Designing a nanobody against an actinomycete acyl carrier protein

The chemical problem at this site is how to grip a surface made largely of acidic side chains and loop backbone. The target, an acyl carrier protein from Actinomycetes, offers glutamates and aspartates mixed with glycines and a few leucines, and a binder has to make up for the water it displaces from those polar groups. All structures and binding outcomes here are computed, and none has been checked by experiment.

Target sequence: MSERVPTSTRDEVRQRILDWLGEELGDPHITGADNFLELGGHSMMAIELKTRIAREYGLSIGLADLFQRSISVAVARAEDGKATV

Starting nanobody: QVQLQESGGGLVQAGGSLRLSCAASGRTFSLFLVGWFRQAPGKEREFVAAVRFIKDRTYYADSVKGRFTISRDNAKNTVFLQMNSLKPEDTAVYYCAGQERGGNLRKAEEYDYWGKGTQVTVSS

Co-folded model of the target and the binder:
Amino acid sequence: MSERVPTSTRDEVRQRILDWLGEELGDPHITGADNFLELGGHSMMAIELKTRIAREYGLSIGLADLFQRSISVAVARAEDGKATV
Amino acid sequence: QVQLQESGGGLVQAGGSLRLSCAASGRTFSLFLVGWFRQAPGKEREFVAAVRFIKDRTYYADSVKGRFTISRDNAKNTVFLQMNSLKPEDTAVYYCAGQERGGNLRKAEEYDYWGKGTQVTVSS
Repeated sequence: MSERVPTSTRDEVRQRILDWLGEELGDPHITGADNFLELGGHSMMAIELKTRIAREYGLSIGLADLFQRSISVAVARAEDGKATV
Repeated sequence: QVQLQESGGGLVQAGGSLRLSCAASGRTFSLFLVGWFRQAPGKEREFVAAVRFIKDRTYYADSVKGRFTISRDNAKNTVFLQMNSLKPEDTAVYYCAGQERGGNLRKAEEYDYWGKGTQVTVSS
């Protein structure tokens, strides 16, 4: 598990994702405890989300984590890197 | 693949109540959620309420919040819209719709299945 990116940055990333998904899904009640797929997210949204977060914050969110875990856990497990999608 | 059929519409006095039903049949297990939309003459179809099938989480347009309640039956194949404190402004054809592919729960164009609608008329 990568812990190199500060906790405050990961909190920022989580909130950025929650804001974006709320707008995209029309759901103002999304929290970090929710699962992306259970909310009606799909592959193209996941790829866009991964690309944006990597570009803006330098974090690589695993698509498998996004599909199978909560948003908060997926962000916490995201790796530092220069990954591009 | 999924068929939706509304019932329960009618004429009611302002301040009254109606209960709409949306019966779903076919491959209903594939739906993420069911929503209710309404369309008054000369207006675009607008979001009213939705229920996600995961945890039965509910959502409402601001204009109906506190007056309308969306719910599901025990068999999970019928969705209800309880409409209380009805106003003339609630007069419209009400449609139930199902979302299979995901997307924005408030946007009609992001729903995959539609019923034929039921008229609700609220007289003053």

Numbering runs sequentially along each chain, without an antibody scheme. Each round mutates the best nanobody so far, the parent, and is compared with it. Residues belong to the nanobody unless marked as the target's.

Round 1 combines Phe32Asn, Leu33Ile and Arg101Leu. Phe32 in CDR1 rests against target Gly40, Leu33 has no lasting contact, and Arg101 in CDR3 grazes target His42. Predicted binding is weaker, so the parent stays. None of the new residues holds a contact, and the lost aromatic packing may be the cost in this background.

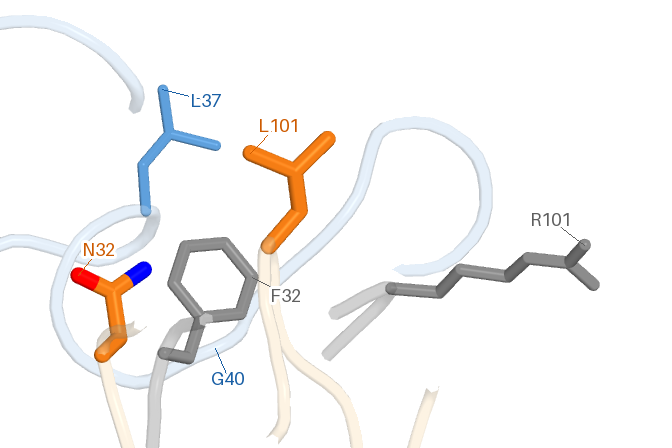
Phe32Asn and Arg101Leu near target Leu37 and Gly40, with old side chains gray, new ones orange and target residues blue. Throughout, dashed lines are the polar contacts of just the one model drawn; some don't hold up in repeat predictions, and the text doesn't count them.

Round 2 tries Tyr59Ile, Gly103Leu and Leu105Ile. Tyr59 in CDR2 hydrogen-bonds to target Asp27 and lies against target His29, while CDR3's Gly103 and Leu105 pair backbone to backbone with target Gly40 and Leu25, respectively. The calculation disfavors the set. Ile105 keeps its backbone bond, but Leu103 does not, and Ile59 has no hydroxyl to offer. New salt bridges from Lys55 and Arg57 apparently fail to compensate.

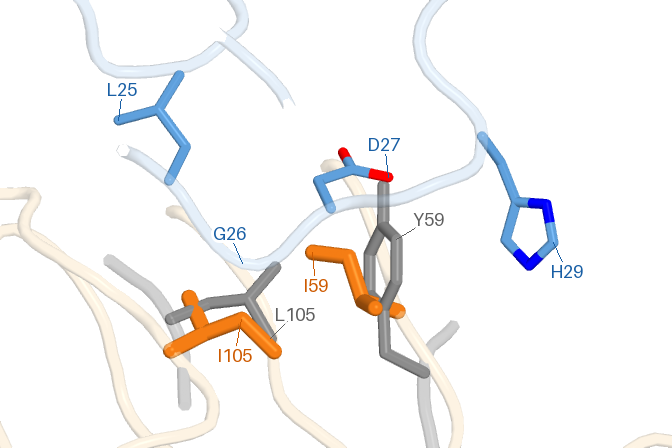
Tyr59Ile and Leu105Ile beside target Leu25, Gly26, Asp27 and His29.

Round 3 makes one mutation, Asn104Tyr. This CDR3 asparagine hydrogen-bonds to the backbone of target Glu23 and sits against target Glu24 and Leu25. The modelled interaction gets much weaker, and no reliable pose emerges. A large ring probably cannot fit where the small amide approaches the target's main chain.

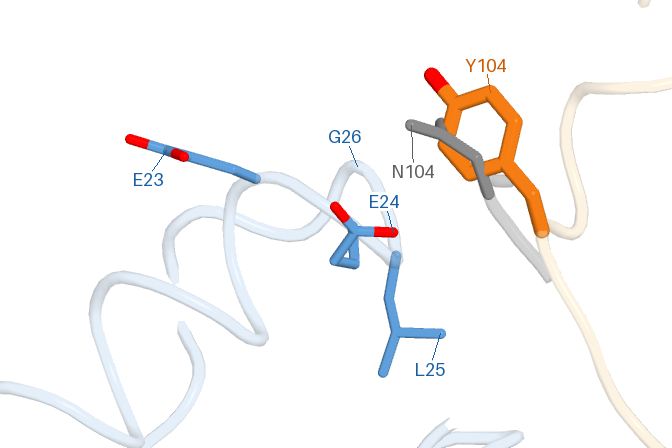
Asn104Tyr beside target Glu23, Glu24, Leu25 and Gly26.

Round 4 tests Gly103Ala alone, at the glycine whose backbone bonds to target Gly40. It is predicted to boost binding and becomes the parent. Ala103 gives up that bond and only brushes target Glu24 and Leu25, but Phe32 now reaches target Leu39, Arg101 settles against target His42, and Lys55 pairs with target Glu38. Some packing by Tyr59, Asn104 and Leu105 is lost. Alanine restricts the backbone more than glycine does, so it may steady the loop in a useful shape.

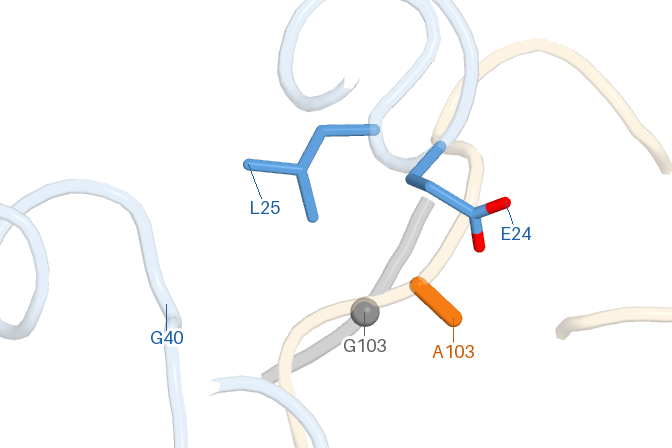
Gly103Ala with target Glu24, Leu25 and Gly40.

Round 5 brings Arg57Lys, Ala103Gly and Leu105Tyr. Arg57 in CDR2 forms a salt bridge with target Asp34, Ala103 lightly meets target Glu24 and Leu25, and Leu105 bonds to the target Leu25 backbone. Predicted binding is far weaker, with no dependable placement. This undoes the previous gain, and although lysine keeps the charge, it lacks arginine's reach and forked hydrogen bonding.

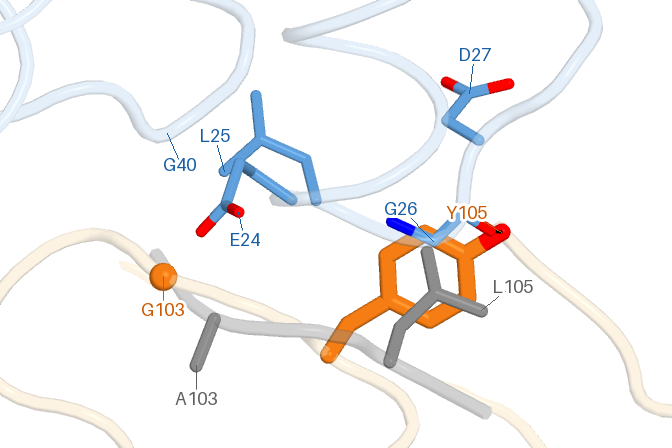
Leu105Tyr and Ala103Gly near target Glu24 to Asp27 and Gly40.

Round 6 applies Phe32Ala, Asn104Gln and Leu105Ile. Phe32 covers target Glu38 to Gly40, and Asn104 and Leu105 bond along the backbone of target Glu23 to Leu25. The set is strongly disfavored by the calculation, leaving the pose uncertain. Ile105 still allowed docking in round 2, so suspicion falls more on the lost ring or the longer amide.

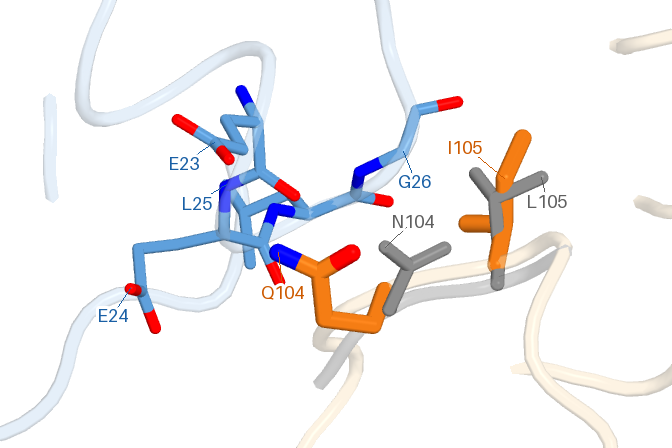
Asn104Gln and Leu105Ile, overlaid on the parent's pose, near target Glu23 to Gly26.

Round 7 introduces Phe32Ser, Arg101Gln and Asn104Asp, where the old residues meet target Glu38 to Gly40, His42, and Glu23 to Leu25, respectively. These are predicted to diminish binding sharply, and the pose is unresolved. Aspartate has asparagine's shape but loses its side-chain donor and puts negative charge near target glutamates, a plausible contributor.

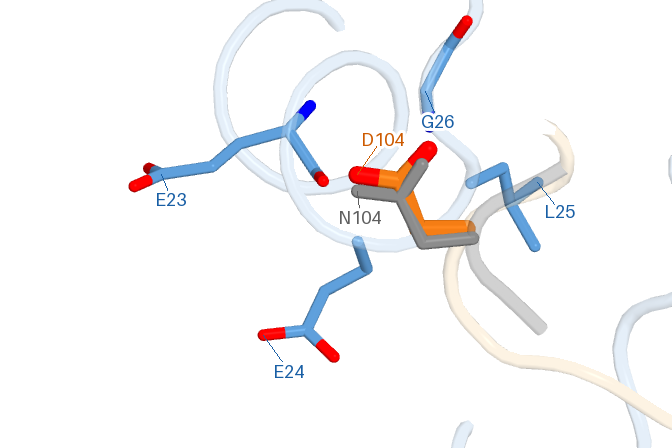
Asn104Asp, overlaid on the parent's pose, near target Glu23 to Gly26.

Round 8 joins Phe32Asn, Phe53Leu and Arg106Leu. Phe32 still covers target Glu38 to Gly40, Phe53 in CDR2 makes no stable contact, and Arg106 in CDR3 hydrogen-bonds to the target Gly26 backbone. The modelled interaction gets stronger, giving a new parent. Asn32 just grazes target Gly40, Leu53 stays out of contact, and Leu106 rests on target Gly26. Gly102 gains a backbone bond to target His42, and Arg52 and Arg57 gain packing, though Arg52 loses its salt bridge to target Asp27. Phe32Asn was also in round 1, so the ring seems dispensable in the right company, but no single mutation can take the credit.

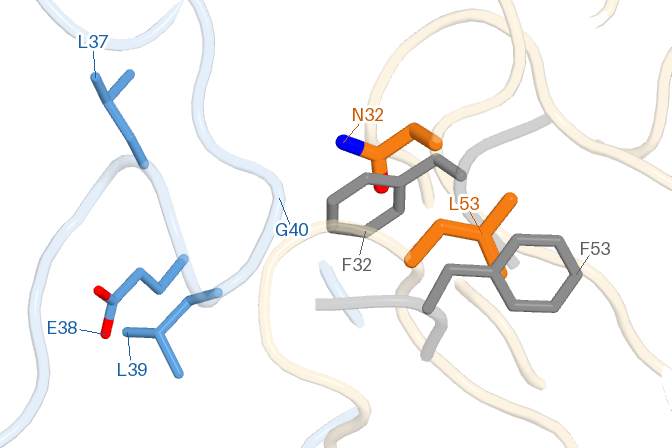
Phe32Asn and Phe53Leu near target Leu37, Glu38, Leu39 and Gly40.

Round 9 changes Leu33Ile in CDR1 and Ala108Pro and Glu110Gly in CDR3, none at a position in steady contact. The calculation favors the trio, which is carried forward. The new residues also stay off the target, yet Arg52 regains its bridge to target Asp27 as Arg57 loses one there, Tyr59 returns to target His29, and Arg101 hydrogen-bonds to target His42. The effect looks indirect, perhaps through loop shape or the removal of a negative charge.

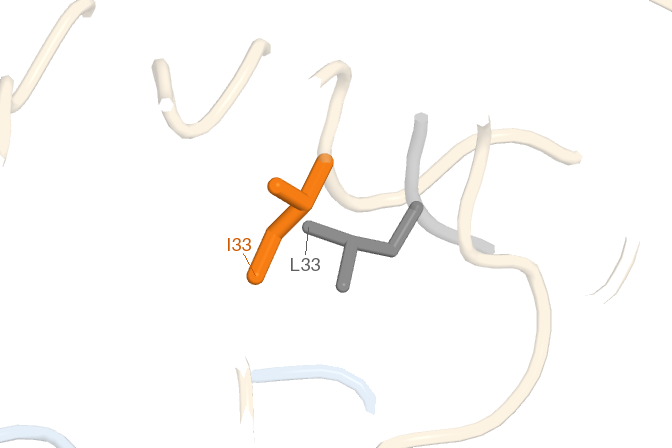
Leu33Ile, with no target residue close enough to draw.

Round 10 tries Lys55His, Ala103Val and Leu105Arg. Lys55 in CDR2 now bridges to target Asp34, Ala103 skims target Glu24 and Leu25, and Leu105 lies along target Leu25 to Asp27. Predicted binding drops steeply, and the complex has no trustworthy pose. Branched valine may distort the loop, while an added arginine at 105 does not rescue the set despite the acidic target.

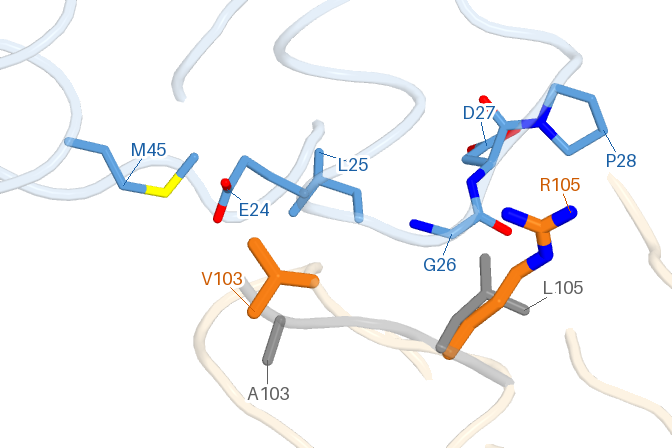
Leu105Arg and Ala103Val, overlaid on the parent's pose, near target Glu24 to Pro28 and Met45.

Round 11 groups Asn32Gly, Arg52His and Tyr59Lys. Asn32 and CDR2's Arg52 both hydrogen-bond to the target Leu39 backbone, and Arg52 and Tyr59 both engage target Asp27. The calculation heavily disfavors the variant and cannot place it with confidence. Histidine is short and mostly neutral, so it is unlikely to span the two sites as arginine does.

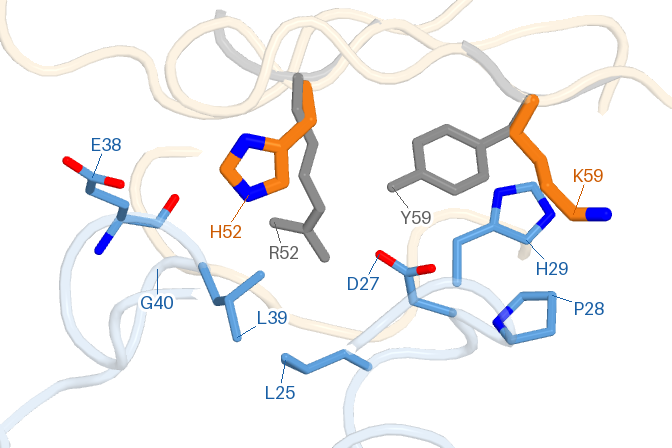
Tyr59Lys and Arg52His, overlaid on the parent's pose, near target Asp27, His29 and Leu39.

Round 12 makes Asn32Thr, Asn104Val and Leu105Ser. Asn32 bonds to the target Leu39 backbone, while Asn104 and Leu105 pair with the main chain of target Glu24 and Leu25. The modelled interaction gets far weaker, without a settled pose. Backbone bonds need no particular side chain in principle, but these side chains may be what positions the loop to make them.

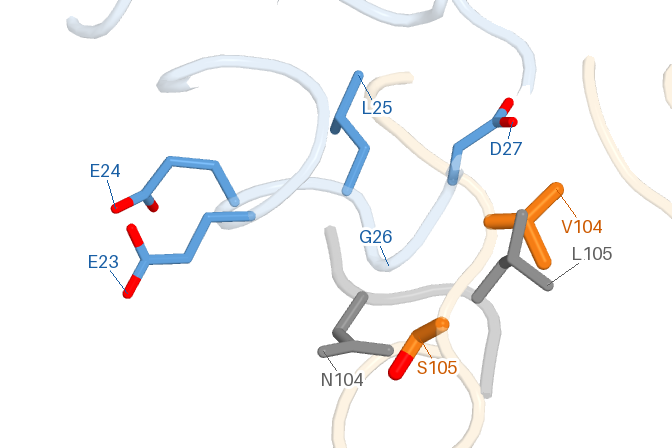
Asn104Val and Leu105Ser, overlaid on the parent's pose, near target Glu23 to Asp27.

Round 13 combines Arg52Tyr, Tyr59Gly and Gly102Asp. Arg52 and Tyr59 hold target Asp27, and Gly102 in CDR3 now pairs with the target Gly40 backbone. Predicted binding is much weaker, and no clear docking remains. Both partners of target Asp27 are replaced, and an acid enters a spot that may have room only for glycine.

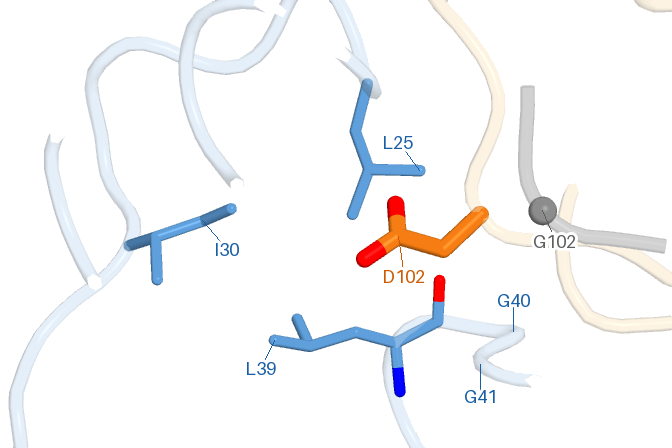
Gly102Asp, overlaid on the parent's pose, near target Leu25, Leu39 and Gly40.

Round 14 tests Arg57Ile, Ala103Val and Leu105Val, replacing the salt bridge to target Asp34 and two residues beside target Leu25. The set is predicted to diminish binding greatly, and its placement is unreliable. Isoleucine cannot pair with a carboxylate, and two valines may constrain CDR3 in the wrong shape.

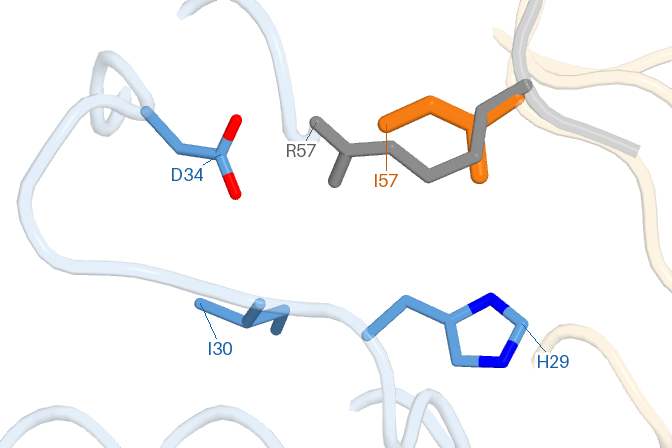
Arg57Ile, overlaid on the parent's pose, near target His29, Ile30 and Asp34.

Round 15 applies Lys55Ser, Tyr59Asn and Leu105Phe. Lys55 pairs with target Asp34, Tyr59 meets target Asp27 and His29, and Leu105 follows target Leu25 to Asp27. The calculation disfavors this by a wide margin and finds no convincing pose. Asparagine probably lacks tyrosine's reach, and phenylalanine may be too bulky at 105.

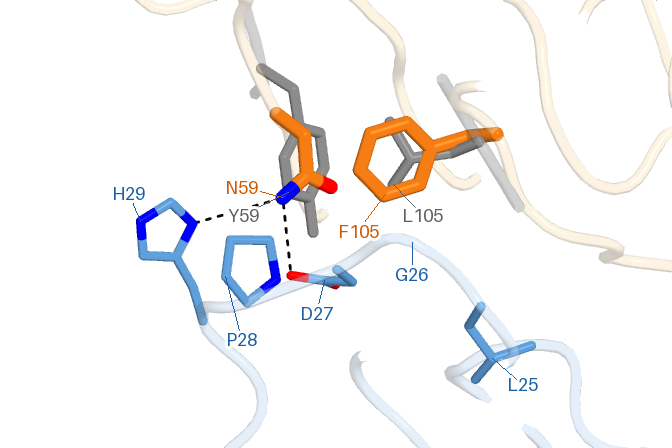
Leu105Phe and Tyr59Asn beside target Leu25 to His29.

Round 16 brings Arg57Tyr, Tyr59Trp and Asn104Gly, at residues bonded to target Asp34, Asp27 and Glu24, respectively. The modelled interaction weakens severely, and the pose is in doubt. The new rings supply neither the charge nor the precisely placed hydroxyl of the old residues, and glycine may loosen CDR3.

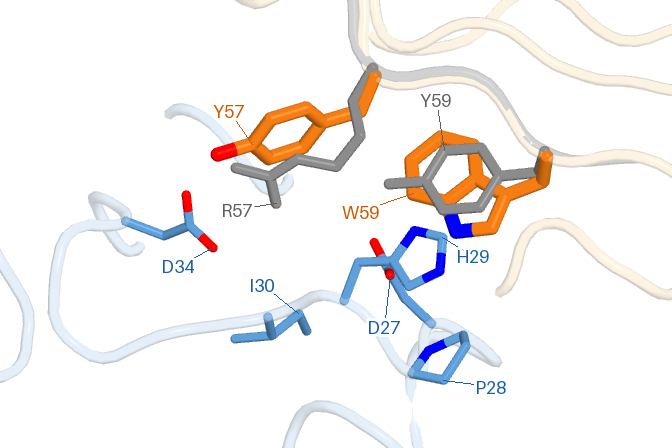
Tyr59Trp and Arg57Tyr, overlaid on the parent's pose, near target Asp27, His29 and Asp34.

Round 17 introduces Asn32Lys, Lys55Gln and Arg101Leu. Asn32 bonds to the target Leu39 backbone, Lys55 bridges to target Asp34, and Arg101 hydrogen-bonds to target His42. Predicted binding is stronger, and this becomes the parent. Lys32 lies against target Glu38 and Gly40, Gln55 skims target Asp34, Glu38 and Leu39, and Leu101 grazes target Gly40. With polar bonds lost, the contacts do not readily explain the gain, though lysine may suit its acidic surroundings even without a salt bridge.

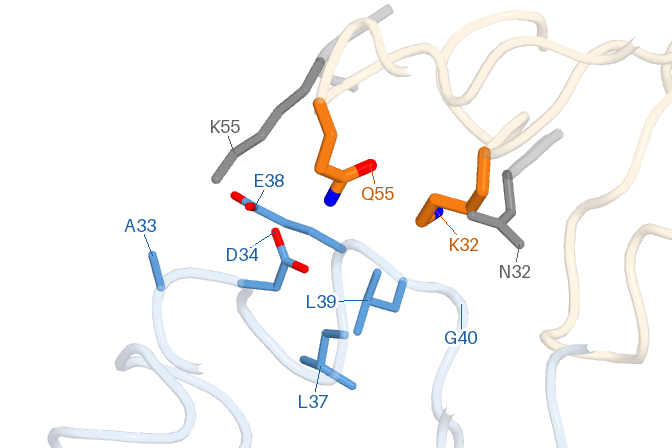
Asn32Lys and Lys55Gln near target Asp34, Glu38, Leu39 and Gly40.

Round 18 tries Ile54Tyr, Arg57Leu and Asn104Tyr. Ile54 in CDR2 leans on target Glu38, Arg57 bridges to target Asp34, and Asn104 pairs with the target Glu24 backbone. The variant is strongly disfavored by the calculation, with no credible pose. Asn104Tyr alone did as much in round 3, so this says little about the other two mutations.

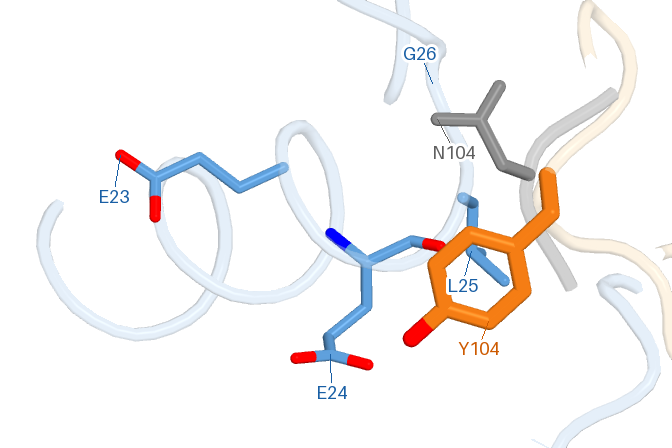
Asn104Tyr, overlaid on the parent's pose, near target Glu23 to Gly26.

Round 19 makes Arg57Glu, Gly102Arg and Leu106Tyr. Arg57 pairs with target Asp34, Gly102 bonds to the target Gly40 backbone, and Leu106 brushes target Gly26. Predicted binding is far weaker, and the docking is indeterminate. Glutamate would likely repel target Asp34, and arginine may crowd the close approach at 102.

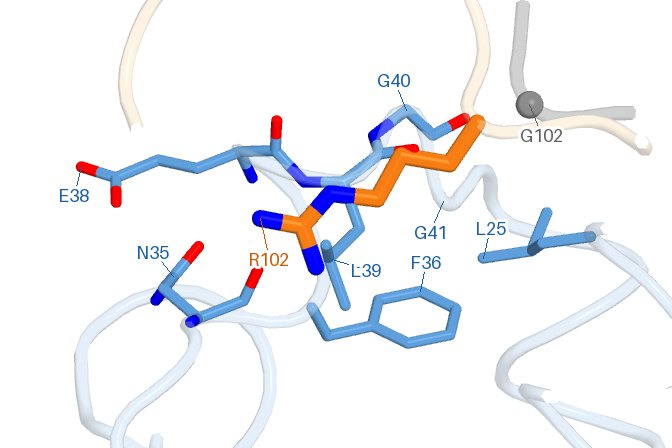
Gly102Arg, overlaid on the parent's pose, near target Leu25, Glu38, Leu39 and Gly40.

The best design is the round 17 parent, which accumulates the mutations of rounds 4, 8, 9 and 17. Its predicted binding is far stronger than the starting nanobody's, and its modelled interface is confident.

Final sequence: QVQLQESGGGLVQAGGSLRLSCAASGRTFSLKIVGWFRQAPGKEREFVAAVRLIQDRTYYADSVKGRFTISRDNAKNTVFLQMNSLKPEDTAVYYCAGQELGANLLKPEGYDYWGKGTQVTVSS

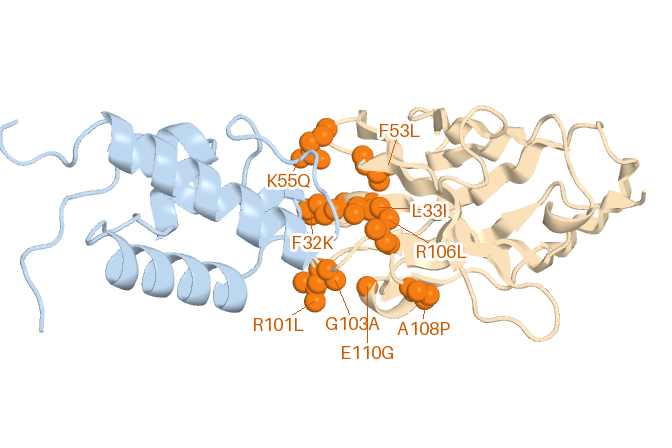
The whole final complex, with the target pale blue, the nanobody pale orange and side chains that differ from the start as orange spheres.

For this target, the predictions favor a CDR2 that answers the aspartates: long, cationic Arg52 and the Tyr59 hydroxyl at target Asp27, and Arg57 at target Asp34. Ile54 and Lys32 add packing at target Glu38. In CDR3 they favor a close backbone fit, with Gly102 against target Gly40, a small alanine at 103, and Asn104 and Leu105 along target Glu24 and Leu25. The basic residues at 55, 101 and 106 appear replaceable, and changes outside the contact surface can help.

The predictions argue against bulk at 102 to 105, acids facing the target, and replacing Arg52, Arg57 or Tyr59. Most of that evidence comes from grouped mutations, and only the benefit of Gly103Ala and the cost of Asn104Tyr are seen in isolation.